User: The target is an RNA methyltransferase from Chloroflexota.

Target sequence: MADITSTSNPRVKQARKLQRKRHRDESGLCLLEGARLIEDAWRAGAVFDSVYVVANAADAGTWATLIGDMRARGVAVFTVTGAVLSAMTETVTPQGIAALVKIPDLVSSPTPHLILVLDRVRDPGNAGTLLRSAAAAGVDLVIFGPETVDPFNDKVLRAAMGAHFRIPLCVCADWADVAARLGERPVYVAEASAALRYDEARWDRPCALVVGGEAAGPGDEAIRHGAPIAIPMHGQTESLNAAVAGSVILFEAARQRRQATSPPH

Starting minibinder sequence: GKGRSDDEEDEEIRALILEFLKNSELYQKMQKATEFAEAFDLLQMAFNEFYAKELKGKSKKRQKRIKKVSVQVIVDILEEFVANN

Predicted structure:
């Protein structure tokens, strides 16, 4: 028998509220859905408040080790009905597991090399993909700048696949706050038509990359602050999706930084 | 909100992409590339062929969904390339 069988249970109501930013800010919690995302967060050291797993579905072996590890570390684990899990999440066929997790407050390096700024990035899929690429590329801080989707929106969490728990991020409401965090480092702004190619820029020293939204692009303050760089378009292809463009630049930056770590003689 | 059909559609589209790439000469060349810029160029060309085949005749909603899933697959592939090279 499941521990929670009623959609009116206070824990179900709490989980549903976390779809709203206000409730996330008030509780300091976010909702994760799906085994892959939850496992990635667990391995990254996220602080779990509570876990909800569909009874008997977790007994297939895949989740048994993960749930056992969580229980051994003292995490509250509840079995739930499918109906309860669907009510907790906005997913009709959830992957059978959800978790309430503390919103991380990771400390950034006092001397960051590479900073990614999202400026006017409203699409949660693009924001999450860029955060995931930033983590894979070894970015030291991601700034969610003006007019950018909240990083703990459920669609951003799904797209980022645990990156929220691996790299520092912050939210800046205006460009003045962004600029204060950037300091004097060189800033590059990704644009479709710029003379400097992304692979001609120097990424092996402290710098920042600004990626804007496809519809509006980066804001005027970002454009004035930085220097434009471009990704070459092969043939007559249409403009690249902002997340692909940003990811390509980040992966080139990672390549240059790996080569720069060889000690000089 | 979002339901079973959205997640099921995304997995269907992902499978469609992966099956296309399995038979793509451009993707096979991409997998043999050693330089990131070359790998990205070949991957972009492979997806242009995929789009030419799969977007025609689809609703605008379906086309948007295909492109969304394609972005995720492109980034997955590039991340793996960087990790292995």
């Amino acid at each position: 028998m499941a521990d929670i069988t009623s959609t009116s249970n206070p824990r179900v109501k709490q989980a549903r509220k976390l779809q709203r930013k206000r409730h996330r800010d008030e509780s300091g919690l976010c909702l994760l859905e799906g085994a892959r995302l939850i496992e990635d967060a667990w391995r990254a050291g996220a602080v779990f408040d509570s876990v909800y797993v569909v009874a008997n579905a977790a007994d297939a072996g895949t989740w048994a080790t993960l749930i056992g590890d969580m229980r051994a570390r003292g995490v509250a684990v509840f079995t739930v009905t499918g109906a309860v899990l669907s009510a907790m999440t906005e997913t009709v066929t959830p992957q059978g597991i959800a978790a309430l997790v503390k919103i991380p407050d990771l400390v950034s390096s006092p001397t960051p090399h590479l900073i990614l700024v999202l400026d006017r990035v409203r699409d949660p899929g693009n924001a999450g993909t860029l955060l995931r690429s930033a983590a894979a590329a070894g970015v030291d801080l991601v700034i969610f700048g003006p007019e950018t989707v909240d990083p703990f929106n459920d669609k951003v969490l799904r797209a980022a696949m645990g990156a929220h728990f691996r790299i520092p991020l912050c939210v800046c409401a205006d460009w003045a706050d962004v600029a204060a965090r950037l300091g004097e480092r060189p800033v590059y702004v990704a644009e479709a038509s710029a003379a400097l190619r992304y692979d001609e820029a120097r990424w092996d020293r402290p710098c920042a990359l600004v990626v804007g939204g496809e519809a509006a692009g980066p804001g005027d303050e970002a454009i004035r602050h930085g220097a434009p760089i471009a990704i070459p378009m092969h043939g007559q292809t249409e403009s690249l999706n902002a997340a692909v463009a940003g990811s390509v630049i980040l992966f080139e930056a990672a390549r240059q930084r790996r080569q720069a770590t060889s000690p000089p003689h | 909100g979002k339901g079973r059909s959205d997640d099921e559609e995304d997995e269907e589209i992902r499978a469609l992409i992966l099956e296309f790439l399995k038979n793509s000469e451009l993707y096979q060349k991409m997998q043999k590339a050693t330089e990131f810029a070359e790998a990205f160029d070949l991957l972009q060309m492979a997806f242009n062929e995929f789009y030419a085949k799969e977007l025609k005749g689809k609703s605008k909603k379906r086309q948007k969904r295909i492109k969304k899933v394609s972005v995720q697959v492109i980034v997955d592939i590039l991340e793996e390339f960087v990790a292995n090279n």

Model: All structures and outcomes here are computed predictions, untested by experiment.

User: Binder Q44 grazes target M233, H234, T237 and L240. Is Q44I predicted to strengthen binding?

Model: No, predicted binding stays about the same. I44 rests against target L240, and binder F40 gains target I231, but this extra nonpolar contact apparently adds little. The starting design remains the template.

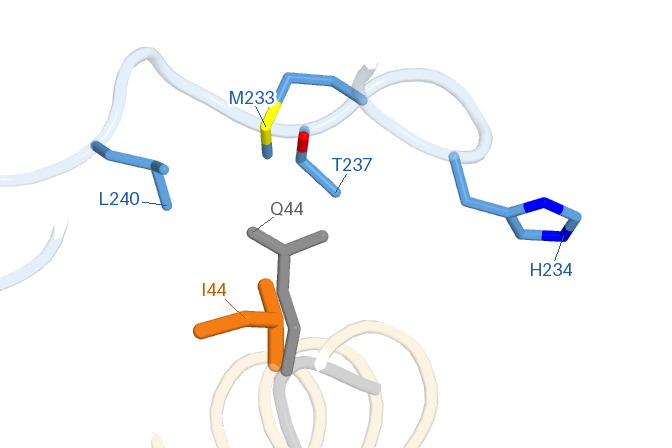
Q44I, with the old side chain gray, the new one orange, and target M233, H234, T237 and L240 blue. Only one of the repeated predictions is pictured each time, with dashes for its possible hydrogen bonds; a bond that most other predictions lack is treated as absent in the text.

User: Binder Y51 has no lasting target contact. Does the Y51K variant show enhanced predicted affinity over the template?

Model: Yes, enhanced in the model, so it becomes the template. K51 only brushes target Q236, while binder F36 gains target E252 and binder F40 gains target I231. The benefit may be indirect, through better seating of their shared helix 3.

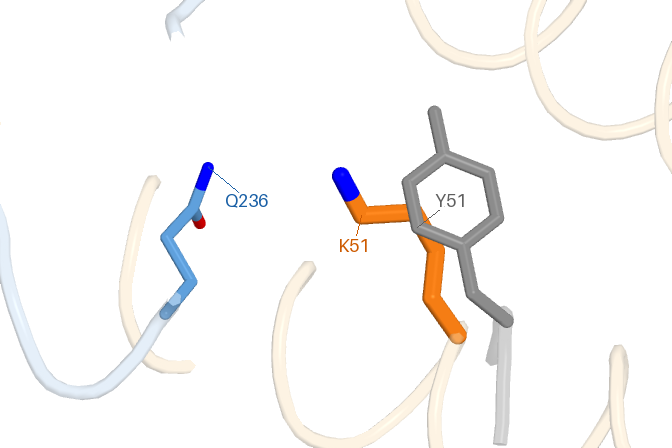
Y51K beside target Q236.

User: Binder I74 packs against target V244, and N85 skims target R258. Is the I74H/N85S variant expected to bind more tightly?

Model: No; expected binding is weaker. H74 and S85 keep those neighbors, but binder F40 loses target V244. New contacts, including a salt bridge from binder D7 to target R158, do not compensate. Polar histidine may suit the valine poorly, though neither mutation is tested alone.

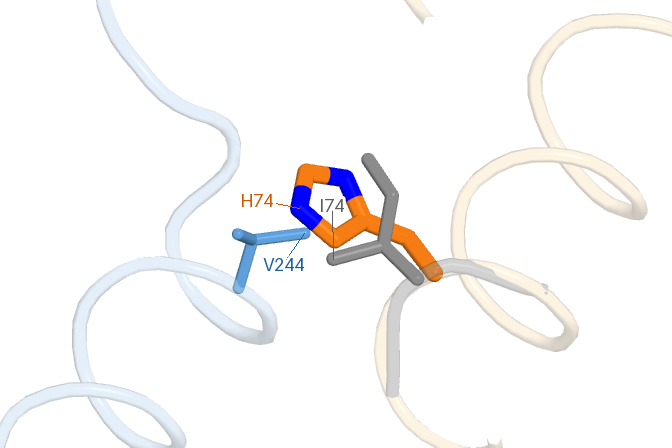
I74H beside target V244.

User: Binder I74 meets target V244, D76 forms a salt bridge with target R132, and V82 leans on target F251. Do I74S, D76E and V82M together strengthen modelled binding?

Model: No, modelled binding gets weaker. E76 and M82 keep their partners, but S74 hardly reaches V244. The binder shifts, losing its packing against target E252 and I231. Shrinking the hydrophobic side chain at 74 is one plausible cause.

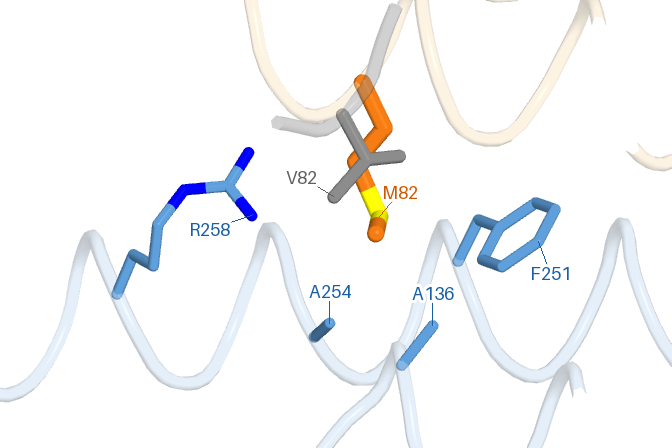
V82M with target A136, F251, A254 and R258.

User: Binder K2 grazes target V92, and V75 sits against target T129. Does the K2R/V75K variant show enhanced computed affinity?

Model: No, computed affinity is greatly diminished. The binder cannot be placed reliably, so there are no new contacts to interpret. K2R is a conservative loop change, making a long, charged lysine at the packed position 75 the likelier cause.

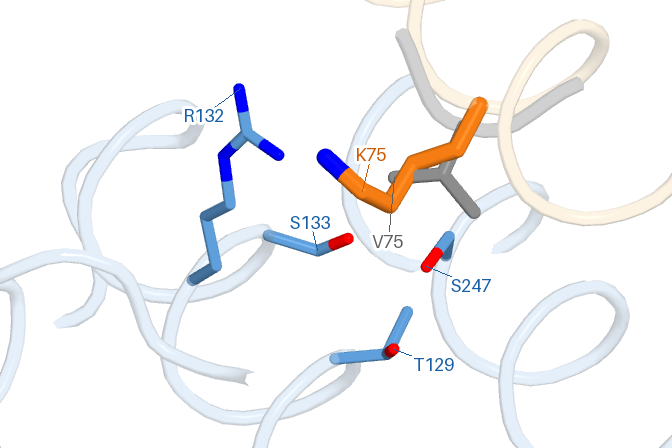
V75K with target T129, R132, S133 and S247.

User: Binder A37 lightly contacts target Y198 and D199. Is the A37P variant predicted to bind more tightly?

Model: No, predicted binding is essentially unchanged, and the template stays. P37 nestles against D199. Proline is compact and is probably tolerated because it lies near the start of helix 3.

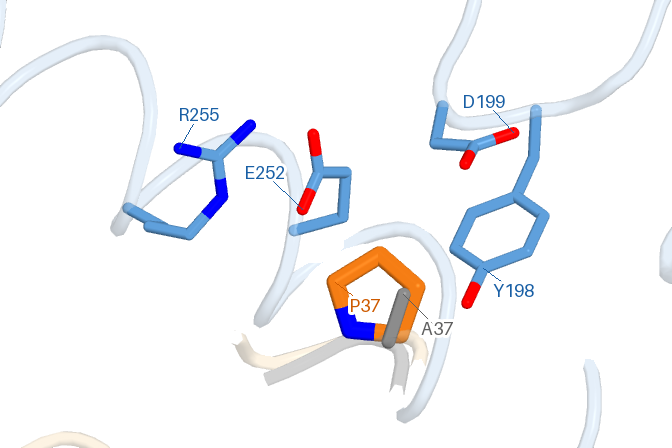
A37P with target Y198, D199, E252 and R255.

User: Binder Q44 skims the target loop around H234, and I74 meets target V244. Binder E79 pairs with target R132 and lies against A136 and F251. Are Q44M, I74E and E79W expected to strengthen binding?

Model: No, expected binding gets much weaker. M44 and E74 scarcely reach target L240 and V244, respectively, while W79 keeps the packing without the salt bridge. The binder shifts, and its F36 leaves target F251 and E252. A charge facing nonpolar V244 may be costly, but the mutations' effects cannot be separated.

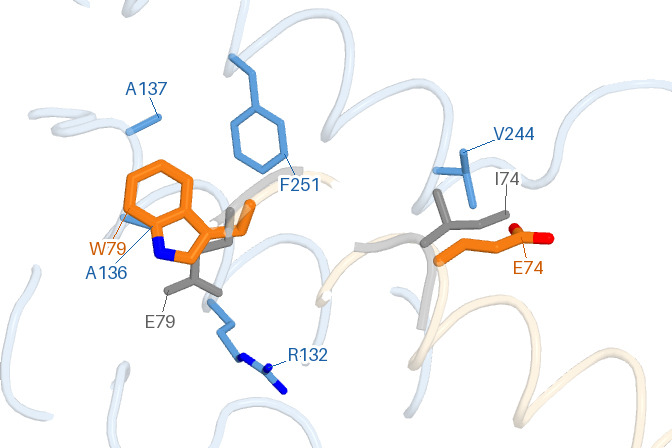
E79W and I74E with target R132, A136, V244 and F251.

User: Binder A37 only brushes target Y198 and D199. Does the A37M variant show enhanced predicted affinity?

Model: No, it is predicted to be diminished. M37 packs against target Y198, I231 and P232, and binder V75 gains target V244, but binder F36 loses target E252. The longer side chain may make its contacts at the price of nudging helix 3 out of position.

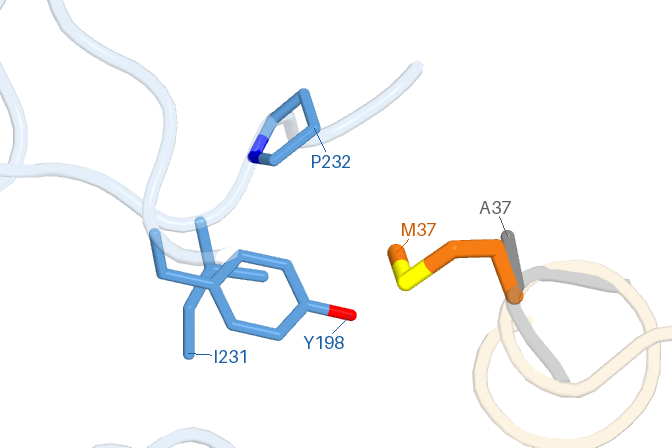
A37M with target Y198, I231 and P232, the old binder overlaid on the new pose.

User: Binder D76 forms a salt bridge with target R132. With D76E alone, is the variant modelled to bind more tightly?

Model: No; modelled binding is weaker. E76 keeps the bridge and also packs against R132, so the contacts do not explain the loss. Perhaps the shorter aspartate holds its charge in place more easily.

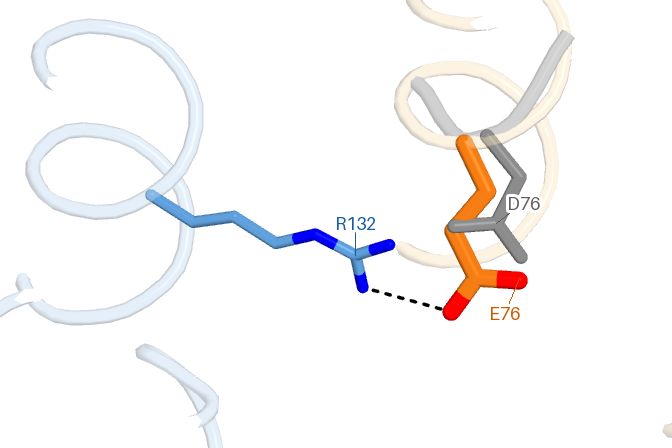
D76E beside target R132.

User: Binder E35 has no stable target partner, while F36 lies against target V248, F251 and E252. Do E35K and F36L strengthen predicted binding?

Model: Yes, they strengthen predicted binding, and both join Y51K in the template. L36 keeps the same partners, and K35 has none. Leucine may fit this patch better, or the charge reversal may suit nearby acidic target residues; neither mutation can be credited alone.

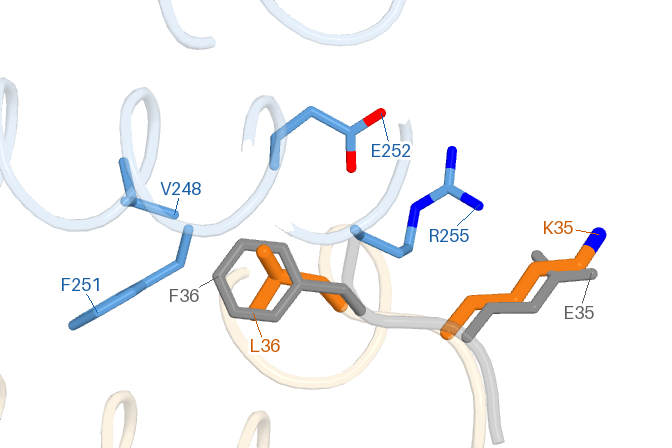
F36L and E35K with target V248, F251, E252 and R255.

User: Binder L18, in helix 1, makes no persistent target contact. Does the L18E variant show enhanced computed affinity?

Model: No, computed affinity is comparable, and the template keeps L18. E18 also stays off the target, which probably explains the indifference.

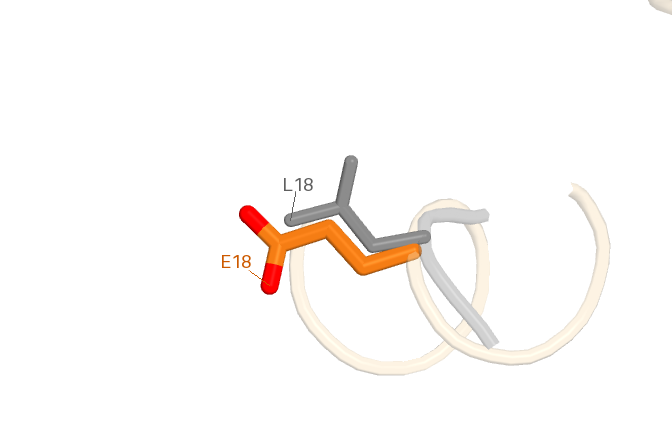
L18E, with no target residue near enough to draw.

User: Binder F40 packs against target I231, L240, V244 and V248, and binder L78 against target V248 and F251. Is the F40Y/L78W variant expected to bind more tightly?

Model: No; expected binding is weaker. Y40 loses I231 and V244, and W78 loses F251. Binder L36 also leaves target F251 and E252, and binder E79 loses its salt bridge. This hydrophobic patch may lack room for the hydroxyl, the bulky tryptophan, or both.

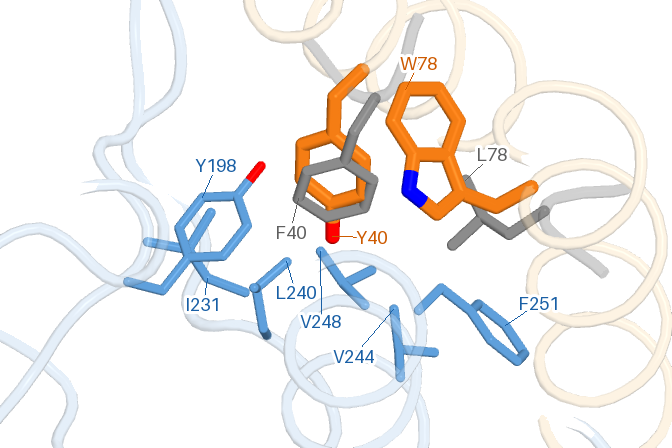
F40Y and L78W with target I231, L240, V244, V248 and F251.

User: In the template, binder Q44 hydrogen-bonds to target Q236, while binder E11 and F81 lack steady target partners. Do E11A, Q44L and F81W strengthen modelled binding?

Model: Yes, they strengthen modelled binding, and all three enter the template. L44 settles against target L240, while A11 and W81 remain off the interface. The leucine pairing could help, but Q44I reaches the same partner without benefit, so the source of the gain is uncertain.

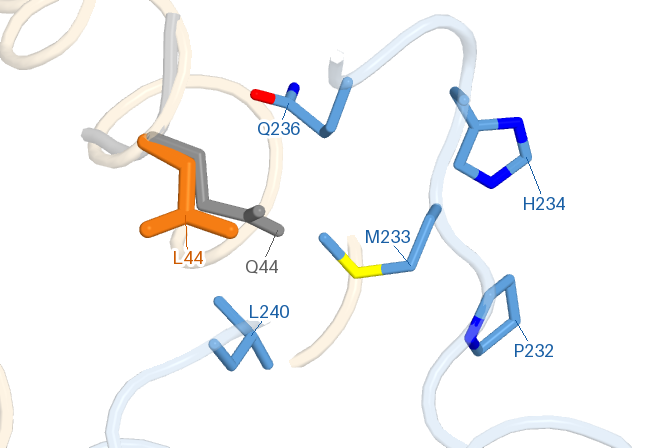
Q44L with target P232, M233, H234, Q236 and L240.

User: Binder A37 grazes target R197, Y198 and D199, and binder N85 skims target R258. Does the A37W/N85R variant show enhanced predicted affinity?

Model: No, predicted affinity is diminished. W37 makes only glancing contact with Y198 and D199, and R85 has no lasting partner. Bulk at 37 may be unwelcome, as A37M suggests, or R258 may repel the new arginine.

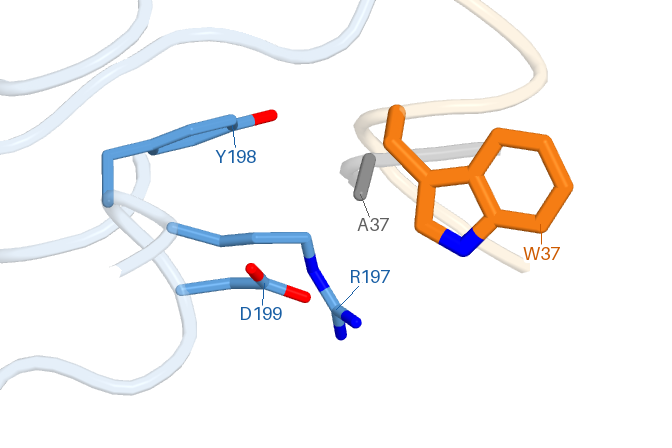
A37W with target R197, Y198 and D199.

User: Binder E79 forms a salt bridge with target R132 and rests on A136 and F251. Is the E79M variant computed to bind more tightly?

Model: No, computed binding is essentially unchanged, so E79 stays. M79 lies along target R132, S133, A136 and F251. Broader packing seems to make up for the lost charge pair.

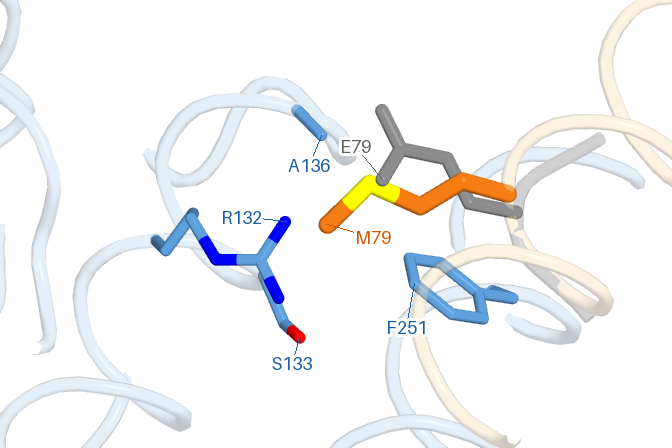
E79M with target R132, S133, A136 and F251.

User: Binder N48 hydrogen-bonds to target Q236. Is N48Q predicted to strengthen binding?

Model: No, predicted binding stays about the same, and N48 is kept. Q48 gives up the bond and merely brushes target T237, suggesting that this bond contributes little.

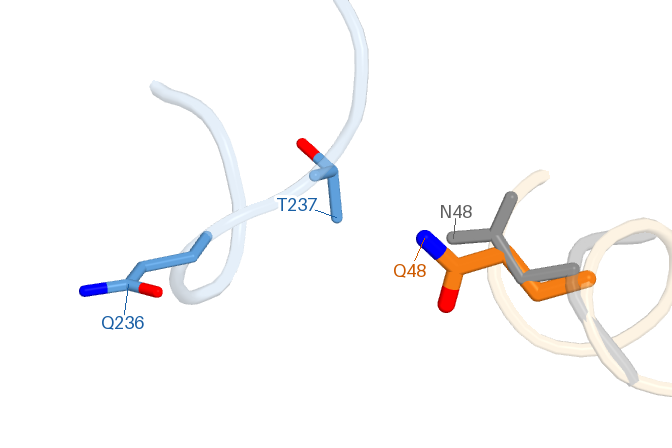
N48Q with target Q236 and T237.

User: Binder A37 skims target R197, Y198 and D199, while binder F40 sits among target I231, L240, V244 and V248. Does the A37T/F40Y variant show enhanced modelled affinity?

Model: No, modelled affinity is sharply diminished. T37 hydrogen-bonds to target Y198, and Y40 to the backbone of target P232. However, Y40 leaves L240 and V244, binder L78 loses target V248, and binder V82 loses its backbone hydrogen bond to target R258. The new polar bonds seem a poor trade for hydrophobic packing, though neither mutation is isolated.

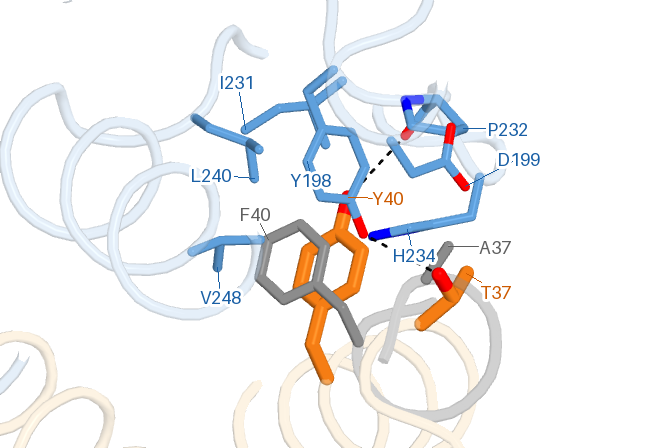
F40Y and A37T with target Y198, I231, P232, L240 and V248.

User: Which design comes out best, and what does this target want from a binder?

Model: The best design is: GKGRSDDEEDAEIRALILEFLKNSELYQKMQKATKLAEAFDLLLMAFNEFKAKELKGKSKKRQKRIKKVSVQVIVDILEEWVANN

It carries E11A, E35K, F36L, Q44L, Y51K and F81W. Its predicted binding is far better than the starting design's, and its interface is modelled with confidence.

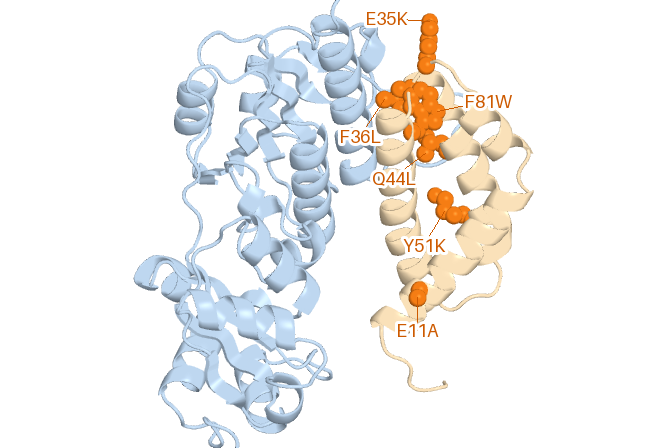
The final complex, with the target pale blue, the binder pale orange and the changed side chains as orange spheres.

The predictions favor a hydrophobic face on binder helices 3 and 4. Binder L36, F40, L44, V71, I74, V75, L78 and V82 cover a target surface centered on L240, V244, V248 and F251. Phenylalanine appears to suit position 40, with aliphatic side chains around it and a compact residue at 37.

Among the polar contacts, aspartate is favored over glutamate at 76 for pairing with target R132, while 79 accepts glutamate or methionine and 48 accepts asparagine or glutamine. Lysine is favored over tyrosine at 51 and, in the final design, forms a salt bridge with target E238. Binder D41 hydrogen-bonds to target H234, though no variant tests its importance.

The predictions argue against bulk at 37 and, on the less direct evidence of combined mutations, against polar or charged residues at 74, lysine at 75, tyrosine at 40 and tryptophan at 78. Preserving the central hydrophobic fit appears to matter more than adding contacts.